# Nanobody design against a Kutzneria anti-sigma factor antagonist

The target was an anti-sigma factor antagonist from Kutzneria. Its binding site was a mostly helical surface, combining nonpolar side chains with a few charged ones.

Target sequence: MGSDGVFPTPADAIPPALAAVDTLGPVSVVHVSGELDMTSRDAVERVLTRAVDSRPETVVVDLSDVTFFGSSGLQMLAEARAHAAANQVTLHLVASSRRVLRPLEITGMTLAFRVYASVAEAVDG

Starting nanobody (VHH): QVQLQESGGGLVQAGGSLRLSCAVSGITSSIPFGYWYRQAPGKQRELVAIILPGGNTFYADSAKGRFTISRDNTKNTVYLQMDNLKPEDTAVYYCNANRLDDDYWGQGTQVTVSS

All structures and effects on binding described here were computed by a predictive model, not measured in a laboratory. Residues are numbered sequentially along each chain, without an antibody numbering scheme.

At the start, the binder's CDR1 and CDR2 covered the target's T107 to A112 stretch. CDR2 and the framework also met the target's L74 to A82 helix, while CDR3 reached target R81 and R114. Each step mutated the current lead, meaning the best design up to that point.

Step 1. The mutation was P to A at position 32 in CDR1, where proline had rested on target L111. Computed binding went up sharply, and the variant became the current lead. Alanine touched both L111 and A112 of the target, and neighboring binder F33 gained contact with target A78, R81 and F113. Removing the rigid proline may have let the loop settle closer.

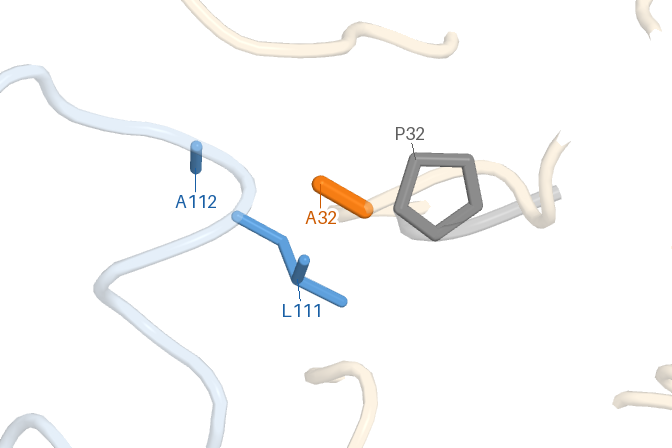
P to A at position 32, with the old side chain in gray, the new one in orange, and target L111 and A112 in blue. Dashes in these pictures mark polar contacts in a single prediction; the discussion ignores those that don't recur across predictions.

Step 2. L to M at position 52 in CDR2 came with R to K at position 99 in CDR3. Leucine had lain against target M109, while arginine had grazed target L111. The pair was predicted to be very harmful. Methionine reached target T107 as well as M109, and lysine still grazed L111, but binder Y35 lost its hydrogen bond to the target's A78 backbone. That loss may have mattered, though neither mutation could be blamed alone.

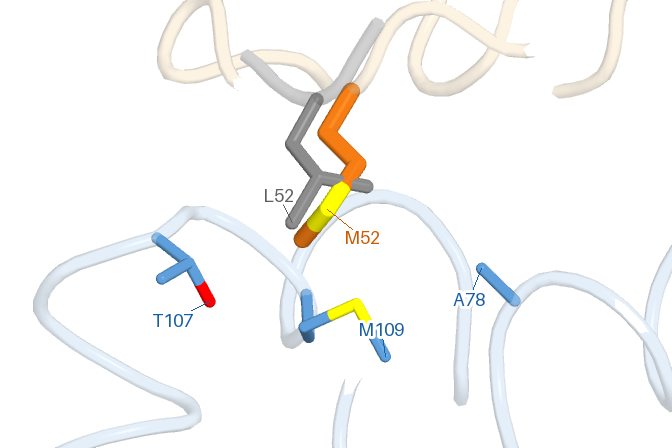
L to M at position 52, near target A78, T107 and M109.

Step 3. N to K at position 98 replaced a CDR3 residue that sat against target R81. This variant was expected to be a much weaker binder. It had no reliable placement on the target, so its contacts were unknown. Repulsion between lysine and the positively charged R81 was a plausible cause.

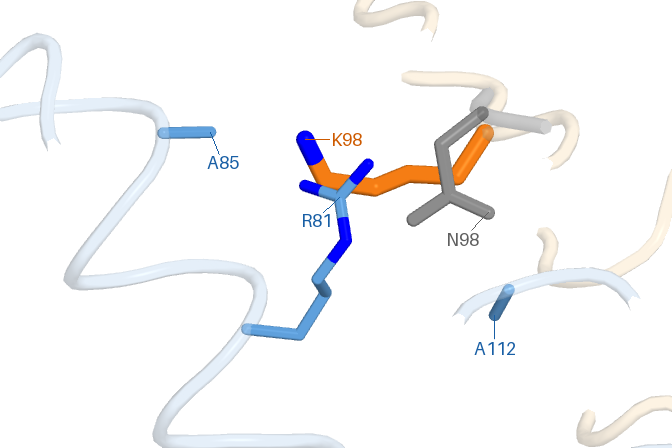
N to K at position 98, overlaid on the earlier design's pose beside target R81, A85 and A112.

Step 4. N to F at position 56 in CDR2 was combined with N to Q at position 98. The former asparagine had brushed target T107, and the latter had leaned on target R81. Computed binding went down steeply. Phenylalanine made fuller contact with T107 and glutamine stayed against R81, but binder D103 lost its salt bridge to that arginine. The longer glutamine may have disturbed the pairing, although its effect was not isolated.

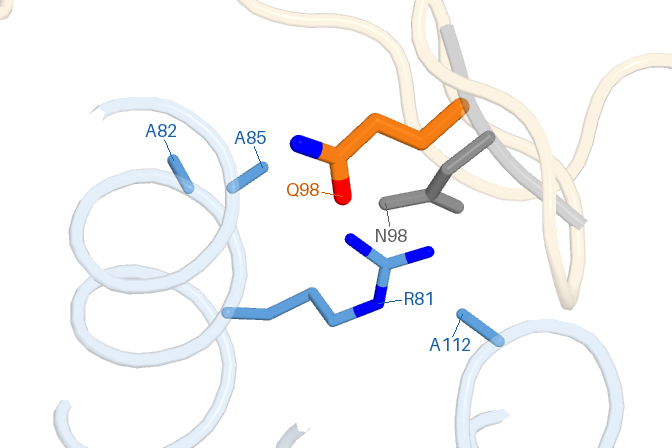
N to Q at position 98, with target R81, A82, A85 and A112.

Step 5. D to Y at position 103 changed the CDR3 aspartate that formed a salt bridge with target R81 and touched target A85. The design was predicted to bind far worse. Tyrosine kept the A85 contact, and binder N98 switched to hydrogen bonding with R81. The missing negative charge probably accounted for the cost in this background.

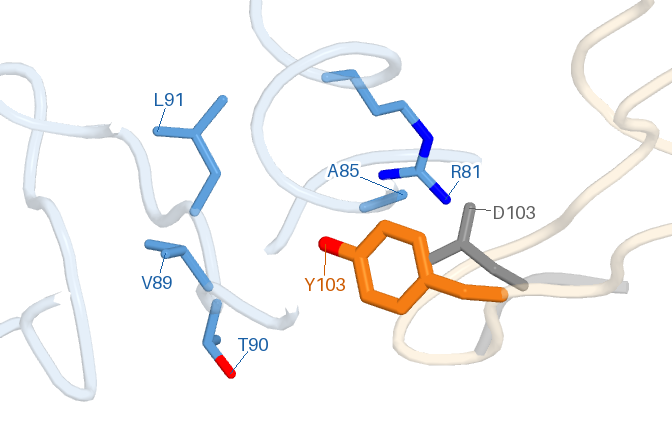
D to Y at position 103, with target R81, A85 and T90.

Step 6. R to L at position 99 replaced the arginine that only skimmed target L111. The mutation was predicted to be strongly harmful. Leucine made marginal contact with target R81, binder A32 left target L111 and A112, and binder L100 lost its backbone hydrogen bond with L111. Despite its slight contact, the arginine seemed to help position the surrounding loops.

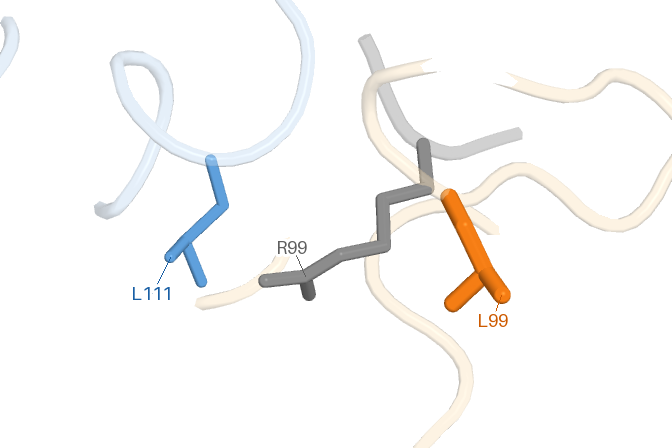
R to L at position 99, beside target L111.

Step 7. The mutation was L to Y at position 52, where leucine contacted target M109. Computed binding fell a long way. No dependable complex emerged, but a bulky ring with a polar tip may simply not have fitted the space leucine occupied.

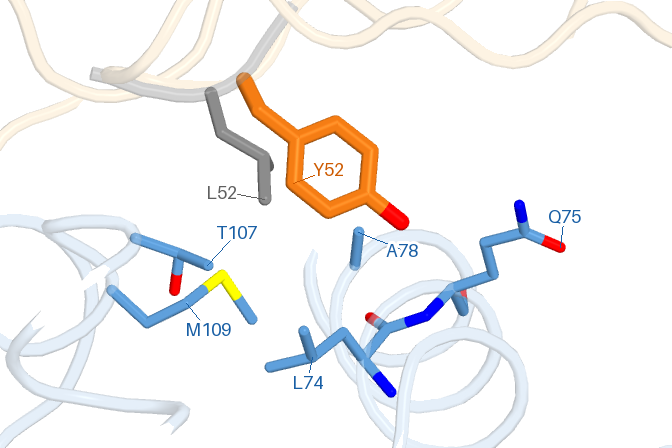
L to Y at position 52, among target L74, Q75, A78, T107 and M109.

Step 8. R to L at position 99 was paired with D to E at position 103. Arginine had lightly touched target L111, while aspartate had paired with target R81 and contacted A85. A far weaker binder was expected. Its position on the target was uncertain. Since the leucine had already been damaging alone, this said little about glutamate, which preserved the charge.

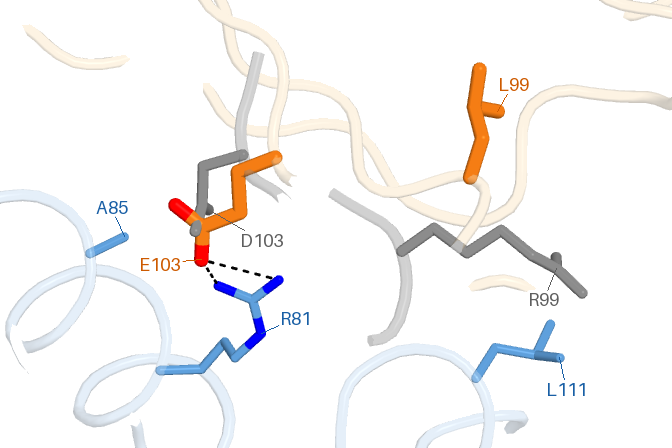
D to E at position 103 and R to L at position 99, with target R81, A85 and L111.

Step 9. L to Q at position 100 altered a CDR3 residue that lay against target R114 and hydrogen bonded through its backbone to target R81 and L111. The variant was predicted to bind worse. Glutamine kept those bonds and added one to the target's T110 backbone, but lost the R114 contact. Nonpolar packing was apparently worth more here than an added polar bond.

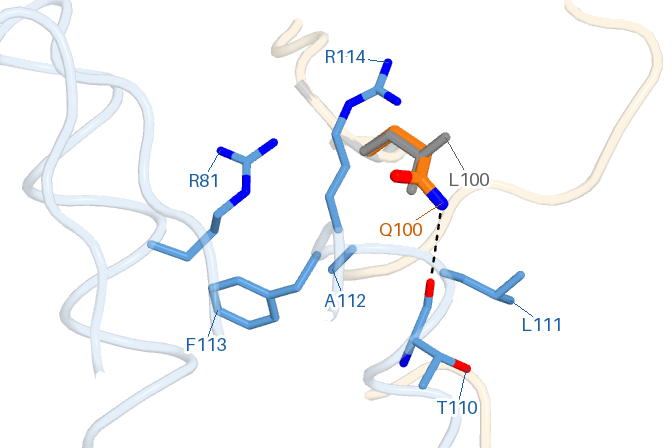
L to Q at position 100, with target R81, T110, L111 and R114.

Step 10. F to Y at position 33 in CDR1 accompanied F to A at position 58 in CDR2. Binder F33 had nestled among target A78, R81, M109, A112 and F113, and binder F58 had covered target L74 and Q75. Together they were predicted to be very harmful. No trustworthy arrangement was found. Burying a hydroxyl, removing the ring at position 58, or both could have been responsible.

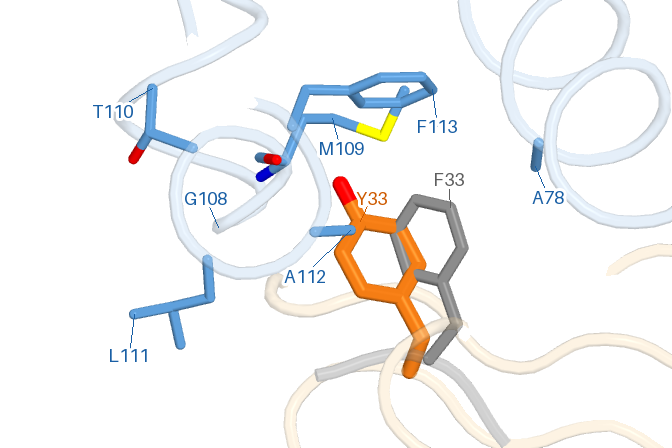
F to Y at position 33, overlaid on the earlier design's pose near target A78, M109, A112 and F113.

Step 11. F to P at position 58 replaced the ring lying on target L74 and Q75. Computed binding dropped heavily, and the binder could not be placed with confidence. Proline offers less nonpolar surface and restricts the backbone, either of which might have explained the result.

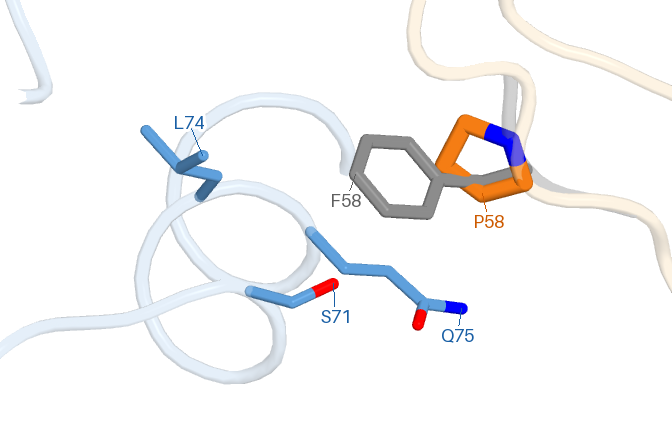
F to P at position 58, overlaid on the earlier design's pose beside target S71, L74 and Q75.

Step 12. A to M at position 32 lengthened the side chain touching target L111 and A112. The design was expected to be a much weaker binder. Methionine found no consistent contact, and binder L100 lost its backbone hydrogen bond with target L111. The flexible chain may have unsettled the neighboring CDR3 with too little in return.

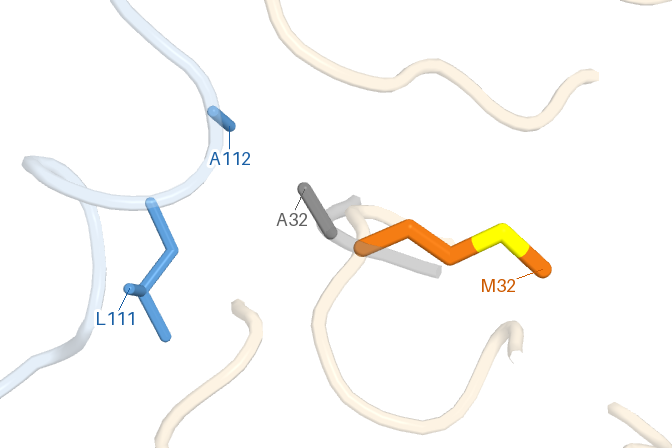
A to M at position 32, beside target L111 and A112.

Step 13. L to A at position 52 came with F to I at position 58. Leucine had contacted target M109, and phenylalanine target L74 and Q75. The combination was predicted to bind much worse. Alanine made no lasting contact, while isoleucine met target Q75 and E79 but not L74. Hydrogen bonds from binder Y35 and G54 to the target backbone, at A78 and T107 respectively, also disappeared. Shrinking both side chains probably loosened the fit of CDR2.

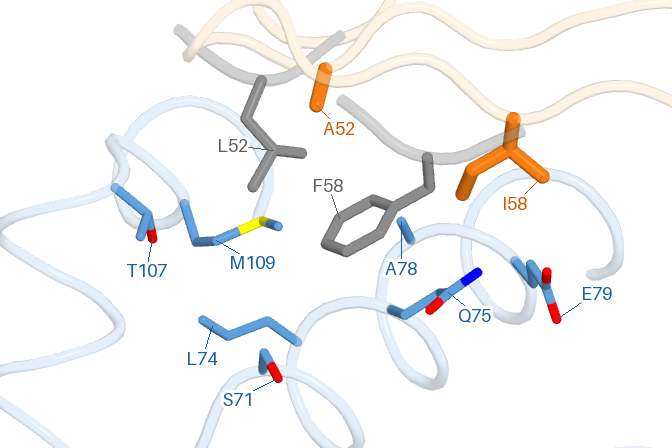
F to I at position 58 and L to A at position 52, with target L74, Q75, E79, T107 and M109.

Step 14. F to D at position 33 was joined by L to M at position 100. Phenylalanine had occupied the patch around target A78, M109 and A112, while leucine had touched target R114 and made backbone bonds to R81 and L111. Computed binding went far down, with no reliable complex to inspect. A charge on that largely nonpolar patch was a likely problem, but methionine could have contributed.

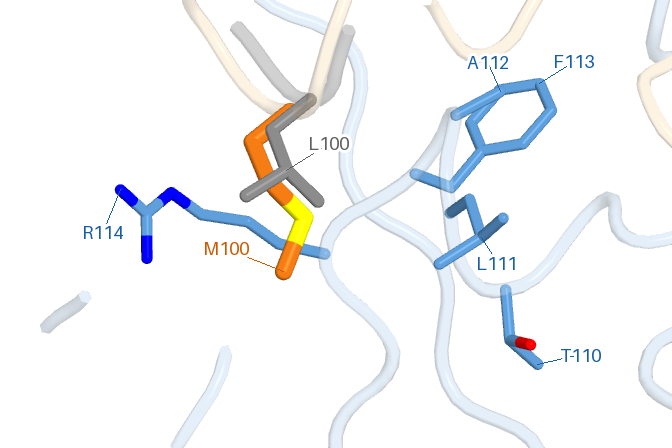
L to M at position 100, along target T110 to R114.

Step 15. A to Y at position 32 replaced the alanine resting on target L111 and A112. The mutation was predicted to be helpful and was carried into the current lead. Tyrosine itself only grazed A112. Elsewhere, binder L52 reached target T107, binder N98 hydrogen bonded to target R81, and binder R99 hydrogen bonded to the target's L111 backbone. These gains may have offset the loss of the binder's D103 salt bridge and of its P53 contact and L100 backbone bond with target L111. Position 32 thus seemed to act through its neighbors, with no simple size rule.

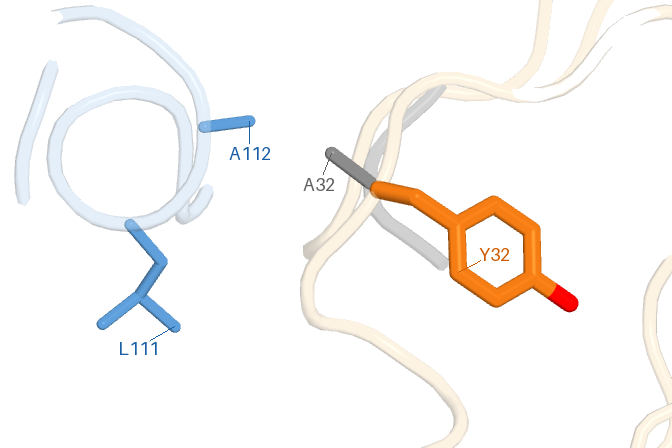
A to Y at position 32, beside target L111 and A112.

Step 16. S to V at position 29 and F to I at position 33 both changed CDR1. Serine had made no regular target contact, whereas phenylalanine had touched target A78, R81, M109, A112 and F113. The variant was expected to be a stronger binder and became the current lead. Valine also lacked a steady contact, and isoleucine touched just M109 and A112. Binder F58, R99 and L100 gained packing against target S71, L111 and F113, respectively. A smaller nonpolar residue may have let the surroundings close in, but credit could not be divided between the mutations.

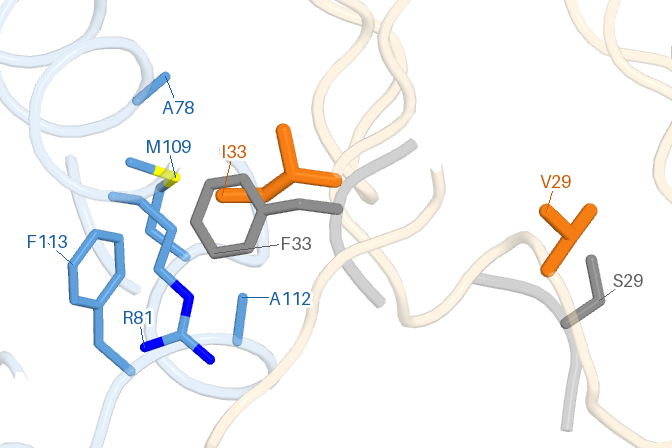
F to I at position 33 and S to V at position 29, with target A78, R81, M109, A112 and F113.

Step 17. L to I at position 52 changed the branching of the residue against target T107 and M109. It was predicted to be harmless, with about the same computed binding, and the current lead kept leucine. Isoleucine preserved both contacts, probably because its size and chemistry were so similar. Binder I33 gained target A78 and F113, while binder N56 lost target T107.

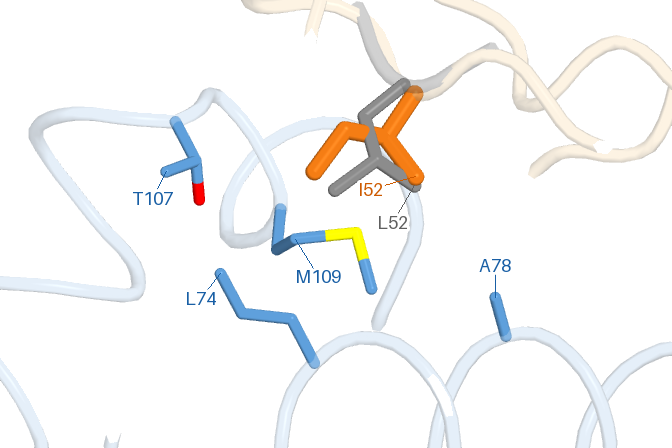
L to I at position 52, with target L74, A78, T107 and M109.

The best design came from step 16 and was predicted to bind far better than the start, with a confidently modelled interface. It carried S to V at position 29, P to Y at position 32 and F to I at position 33.

Final sequence: QVQLQESGGGLVQAGGSLRLSCAVSGITVSIYIGYWYRQAPGKQRELVAIILPGGNTFYADSAKGRFTISRDNTKNTVYLQMDNLKPEDTAVYYCNANRLDDDYWGQGTQVTVSS

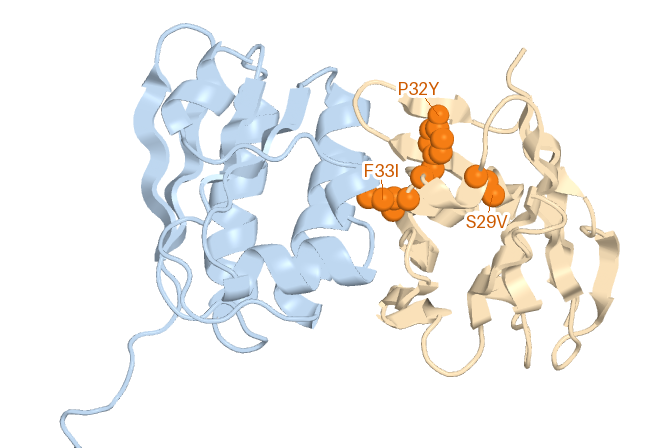
The final complex, with the target in pale blue, the binder in pale orange, and side chains differing from the start as orange spheres.

Overall, the predictions favored nonpolar packing surrounded by hydrogen bonds to the target backbone. On the binder, that meant isoleucine or phenylalanine at position 33 against target M109 and A112, leucine or isoleucine at 52 against target T107 and M109, and phenylalanine at 58 over target S71, L74 and Q75. Binder Y35 and G54 bonded to the target backbone, though neither was varied. At binder position 32, tyrosine did best, and alanine far outperformed proline and methionine.

In CDR3, the predictions favored keeping N98 against target R81, R99 at target L111, and L100 against target A112 to R114. The unvaried binder D101 paired with target R114. Aspartate remained the safer choice at binder position 103, although its salt bridge was absent from the final model.

The single mutations predicted to be harmful, and so best avoided, were methionine at 32, tyrosine at 52 or 103, proline at 58, lysine at 98, leucine at 99 and glutamine at 100. Polar or charged groups at 33 and shrinking both 52 and 58 also looked unfavorable, but that evidence came only from paired mutations.